User: The target is a DUF4397 domain-containing protein from Flammeovirgaceae.

Target sequence: MKGLLYLISVLVISFSFSSCDDDKDFIIDPIVGTKKLTSQEVRVFLNGELLSDQILEGSGLDFSDLSIPKNTIFRFNESGAFSTLVPGEPVQLGYWELNNSRTQLILNSAHEDQVFQIHALTSKTLSLAIVEKQIIYLNGYPADLSVEVILNMN

Starting binder: MRRRRRRRRRSNRFRRFRRLMRAMLMIIQAILEAIENGEDIDPESVAALKEEAMEYLEEMEEEEEA

Advisor: Every structure and binding effect discussed here is a computed prediction, not a measurement.

User: The first design changes the binder's L to F at position 25 and I to M at position 41. L25 rests on the target's E132 to Q134 and L145 to V147, and I41 on S59. Is it predicted to attach better?

Advisor: No, it is predicted to attach less well, so the starting design stays. F25 loses the target's S146, M41 only grazes S59, and two salt bridges to E132 disappear. The ring may fit these strands poorly.

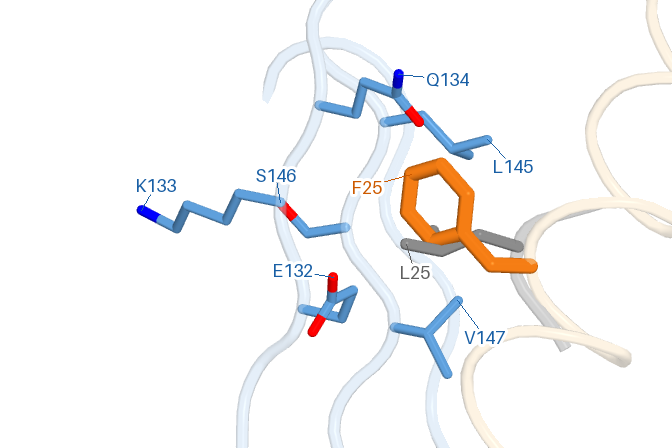
L to F at position 25 by E132, Q134 and L145, with old side chains gray, new ones orange and target residues blue. Dashes in these pictures mark polar contacts in a single prediction; a bond that most other predictions lack is treated as absent in the text.

User: Take R to Q at position 7, L to Y at position 20 and Q to I at position 29. R7 has no steady partner, L20 touches the target's L66, and Q29 hydrogen-bonds to Q134. Is the binder likely stickier?

Advisor: No, it is predicted to be less sticky. Y20 adds the target's S67 and I29 reaches L145, but isoleucine's side chain cannot hydrogen-bond, and the binder's L25 loses contacts, which may explain the drop.

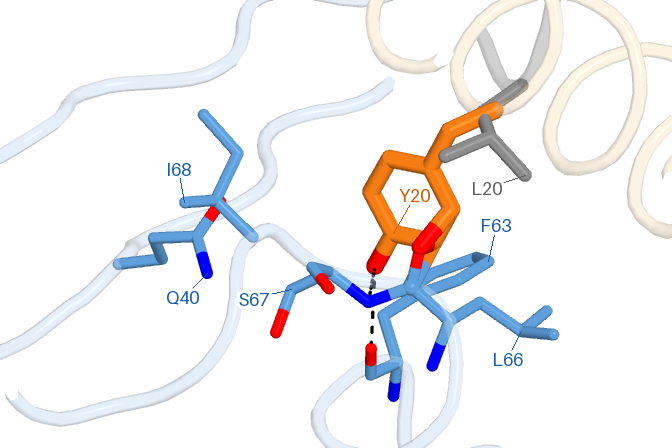
L to Y at position 20, near the target's L66 and S67.

User: Which way would I to H at position 28 and I to Y at position 41 move predicted binding? I28 sits against the target's V44, F63 and L145, and I41 against S59.

Advisor: Downward, in the prediction. Y41 keeps the target's S59, while H28 trades L145 for L56. A polar ring probably suits this greasy patch poorly.

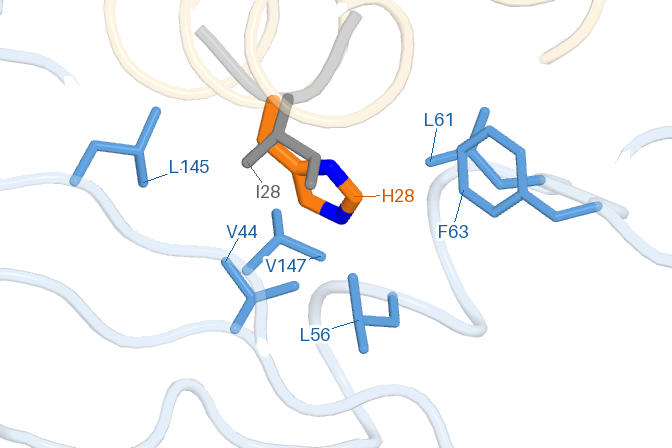
I to H at position 28, among the target's V44, F63 and L145.

User: Next come R to K at position 9, I to E at position 31 and E to Q at position 36. R9 grazes the target's P90, I31 covers S59 and L61, and E36 meets L138 and N139. Is predicted attachment better?

Advisor: No, it is predicted to be far weaker. Q36 keeps both partners, but E31 loses the target's L61. A charge beside that leucine may be costly.

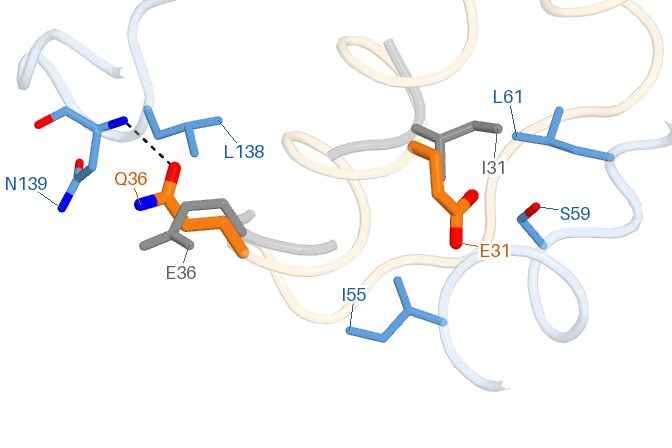
E to Q at position 36 and I to E at position 31, near the target's N139, S59 and L61.

User: What about R to V at position 7, R to F at position 15 and P to L at position 43? R7 is free, R15 forms a salt bridge with the target's E112, and P43 brushes S59. Likely stickier?

Advisor: No, predicted binding is about unchanged, and these are not kept. F15 lies on the target's F82, T84, Q92 and S109, perhaps offsetting the lost bridge, while L43 meets G60.

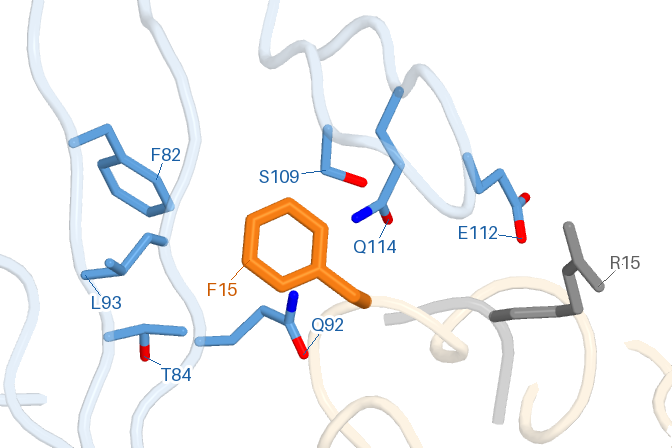
R to F at position 15 near the target's F82 and E112, with the old binder laid onto the new pose.

User: Where do L to F at position 20 and M to F at position 21 take predicted binding? L20 touches the target's L66, and M21 lies across I130 to E132, V147 and V149.

Advisor: Sharply downward, with no reliable predicted placement of the binder. Two adjacent rings may be too bulky, but there are no trustworthy contacts to check.

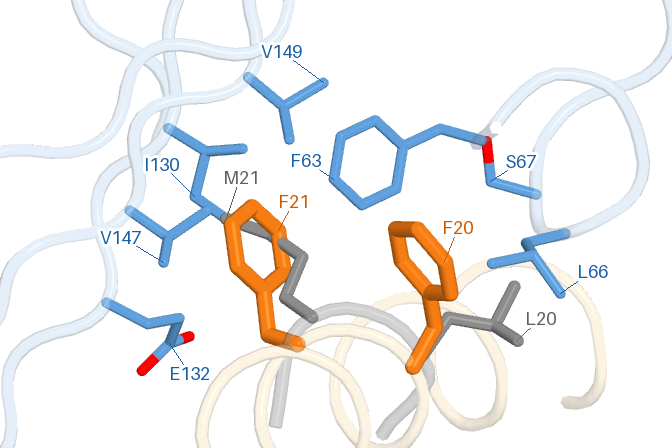
M to F at position 21 and L to F at position 20, near the target's I130, V149 and L66.

User: Now pair L to F at position 25 with K to Q at position 50. L25 lies on the target's strands, while K50 bonds to D62's backbone and pairs with D65. Is it predicted to attach better?

Advisor: No, it is predicted to attach much less well. F25 again loses the target's S146. Q50 keeps the backbone bond but lacks the salt bridge to D65, which plausibly adds to the cost.

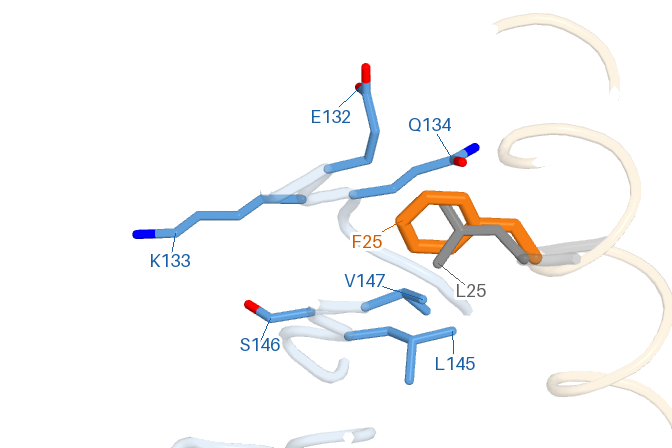
L to F at position 25, beside the target's E132, Q134 and V147.

User: Are F to W at position 14 and I to L at position 31 likely to add stickiness? F14 contacts the target's F82, L107 and Q114, and I31 contacts S59 and L61.

Advisor: No, predicted stickiness is about the same, so the starting design remains. W14 adds the target's F74 and F116, while L31 loses L61. The effects may cancel.

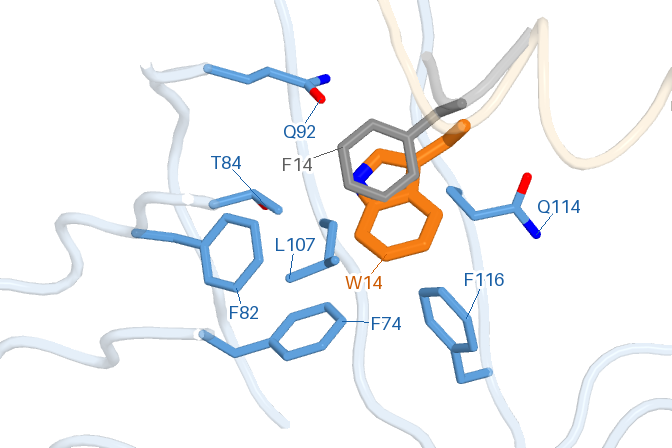
F to W at position 14, among the target's F74, F82 and F116.

User: Consider M to K at position 21, I to A at position 31 and L to H at position 32. M21 covers the target's I130 and V149, I31 meets L61, and L32 skims I136 and L145. Which way does predicted binding go?

Advisor: Far downward, and the predicted arrangement is uncertain. All three substitutions reduce hydrophobic character, a possible cause that the contacts cannot confirm.

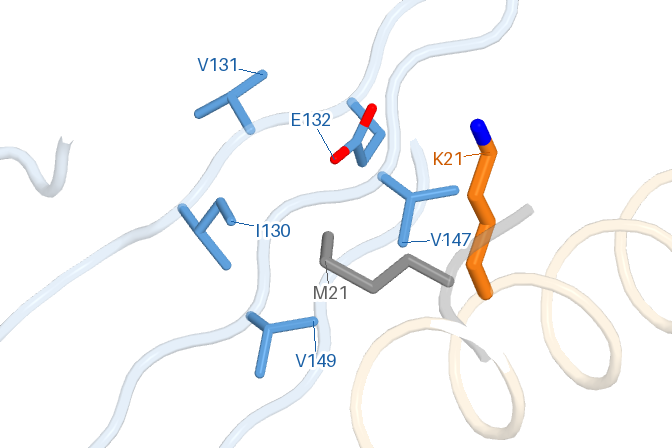
M to K at position 21, near the target's I130, E132 and V149.

User: Do R to Y at position 4 and Q to R at position 29 improve predicted attachment? R4 has no steady partner, while Q29 bonds to the target's Q134 and touches I136.

Advisor: Yes, it is predicted to attach better and becomes the best design so far. Y4 stays free, and R29 keeps the target's I136 without the hydrogen bond, so the contacts do not explain the gain.

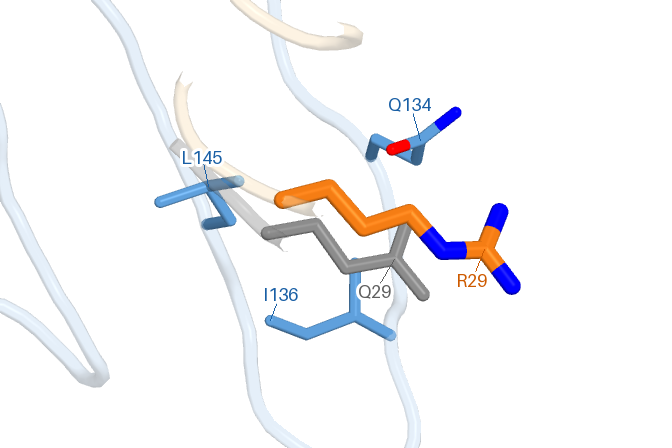
Q to R at position 29, beside the target's Q134 and I136.

User: On that design, try M to S at position 1, I to A at position 28 and K to Y at position 50. M1 is free, I28 meets the target's V44, F63 and L145, and K50 bonds to D62. Likely stickier?

Advisor: No, it is predicted to be far less sticky. A28 retains only the target's L145, probably leaving a hollow, and Y50 loses the bond and merely grazes D65.

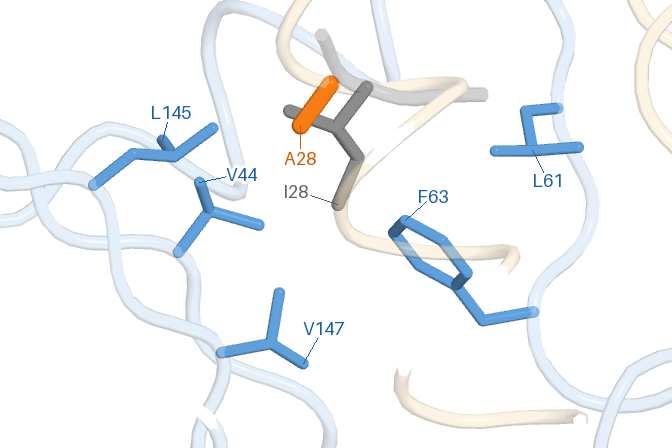
I to A at position 28, near the target's V44, F63 and L145.

User: How do R to M at position 13, L to F at position 20 and E to R at position 55 shift predicted binding? R13 bonds to the target's S67 and E89, L20 touches L66, and E55 is free.

Advisor: Downward, as modelled. M13 reaches the target's I68, F74, T84 and V86, and F20 adds S67. However, both R13 bonds go and the binder's N12 loses contacts, possibly outweighing the new packing.

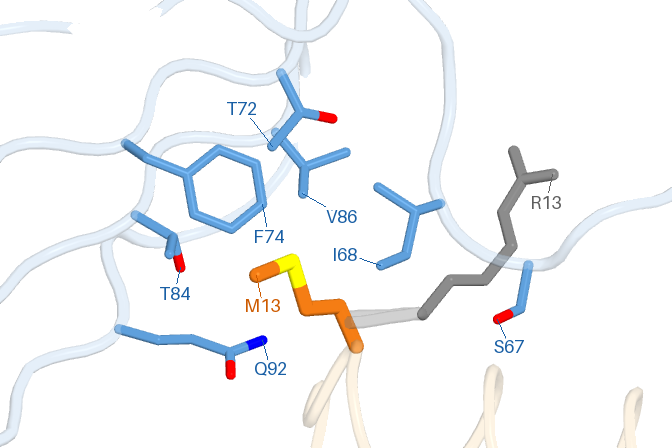
R to M at position 13, near the target's I68, F74 and T84.

User: Take N to I at position 12, M to F at position 24 and K to R at position 50. N12 bonds to the target's T84, M24 touches V42, F63, L66 and V147, and K50 bonds to D62. Is predicted attachment better?

Advisor: No, it is predicted to be about as before, and nothing is kept. I12 finds the target's I68 and P69, F24 moves toward L61, and R50 pairs with D65. These look like even trades.

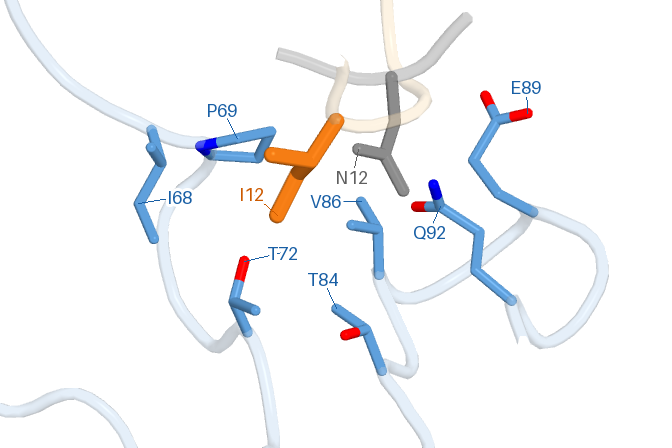
N to I at position 12, near the target's I68, P69 and V86.

User: Next are F to I at position 17, L to F at position 20 and M to A at position 21. F17 and M21 share the target's I130 and V149, and L20 touches L66. Likely stickier?

Advisor: Yes, it is predicted to be stickier, making this the best design so far. The binder shifts: I17 holds the target's I68, F116 and L151, A21 touches E132 and V149, and F20 gains V42, S67 and V149. Smaller neighbors may give F20 room that it lacked earlier.

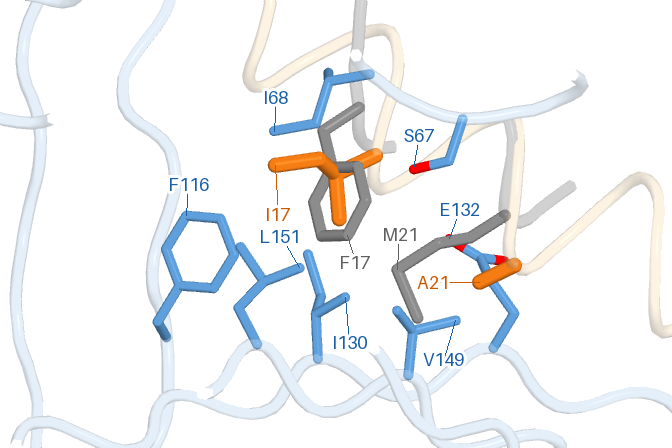
F to I at position 17 and M to A at position 21, near the target's I68, F116 and V149.

User: From there, which way do R to M at position 13, F to L at position 14 and V to L at position 46 move predicted binding? R13 bonds to the target's T84, E89 and Q92, F14 contacts F74, F82 and L107, and V46 touches S59, L61 and F63.

Advisor: Upward in the prediction, giving a new best design so far. M13 settles on the target's I68, T72, F74 and T84, L14 on L107 to S109 and F116, and L46 on L61 alone. The smaller L14 may free space by F74, which could explain why M13 fares differently here.

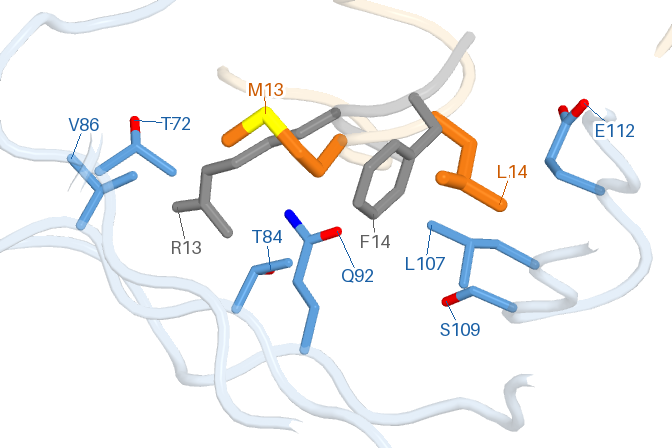
R to M at position 13 and F to L at position 14, near the target's T72, T84 and L107.

User: Do R to Q at position 10, R to F at position 22 and R to I at position 29 improve predicted attachment? R10 is free, R22 pairs with the target's E132, and R29 now bonds to Q134.

Advisor: No, it is predicted to attach far less well. F22 hardly reaches the target's E132, and I29 gains L145 but loses the hydrogen bond. Removing both polar links probably hurts.

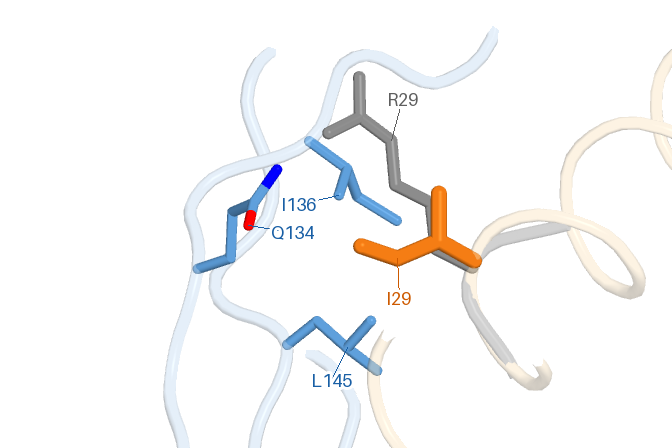
R to I at position 29, beside the target's Q134, I136 and L145.

User: Consider M to Q at position 13, I to E at position 28 and I to T at position 31. M13 lies on the target's I68 and F74, I28 on V44, L145 and V147, and I31 on S59. Likely stickier?

Advisor: No, it is predicted to be much less sticky, with no dependable docking position. Burying polar groups, especially the binder's charged E28, is a plausible cause.

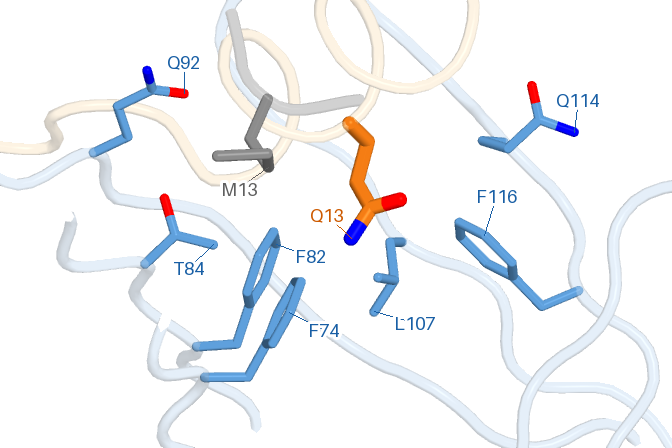
M to Q at position 13 near the target's F74 and T84, with the variant laid onto the earlier design's pose.

User: Where do R to E at position 15, E to A at position 36 and M to V at position 54 take predicted binding? R15 pairs with the target's E112, E36 meets L138 and N139, and M54 touches L66.

Advisor: Steeply downward, as modelled. E15 puts a negative charge beside the target's E112, so repulsion is a likely contributor. A36 loses packing on N139, while V54 keeps L66.

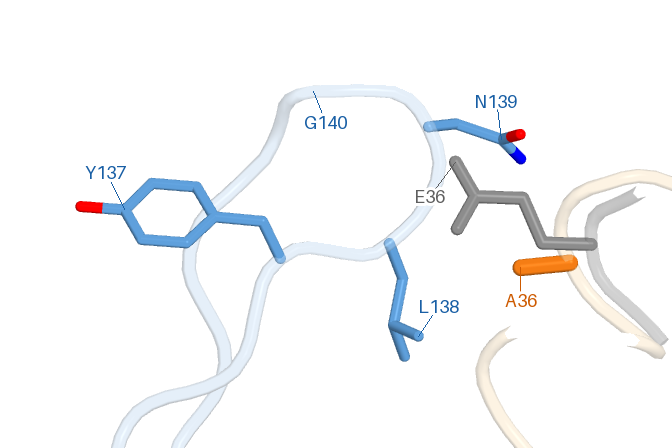
E to A at position 36, beside the target's L138 and N139.

User: Which design is best overall, and what does this target want?

Advisor: The best carries Y4, M13, L14, I17, F20, A21, R29 and L46. It has a confidently modelled interface and is predicted to bind far better than the start.

Final binder: MRRYRRRRRRSNMLRRIRRFARAMLMIIRAILEAIENGEDIDPESLAALKEEAMEYLEEMEEEEEA

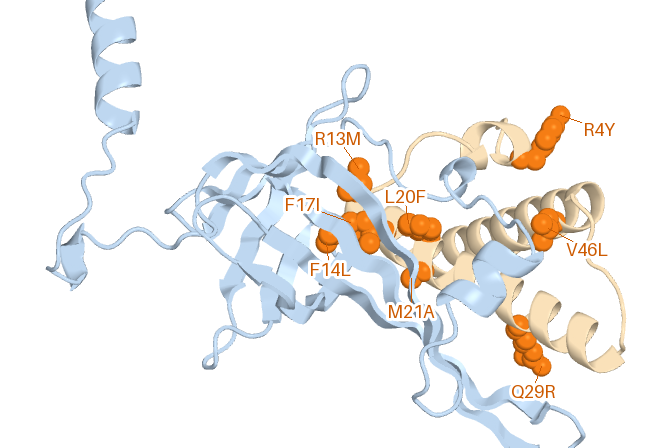
The final complex, with the target pale blue, the binder pale orange and side chains that differ from the start as orange spheres.

The predictions favor a hydrophobic face on the binder's second helix, though substitutions came in groups, leaving individual credit uncertain. M13, L14 and I17 cover the target's I68, F74, L107 and F116. The binder's F20 suits the patch at the target's V42 and L66 when accompanied by the smaller I17 and A21. Binder positions 25, 28 and 31 favor aliphatic side chains, and M24 covers the target's V42 and F63.

Around that face, the predictions favor the binder's R15, R18 and R22 near the target's E112 and E132, a polar residue at 29 near Q134, and a positive one at 50 near D65. They argue against F at binder position 25, F or K at 21, small or polar residues at 28 and 31, and a negative charge facing the target's E112.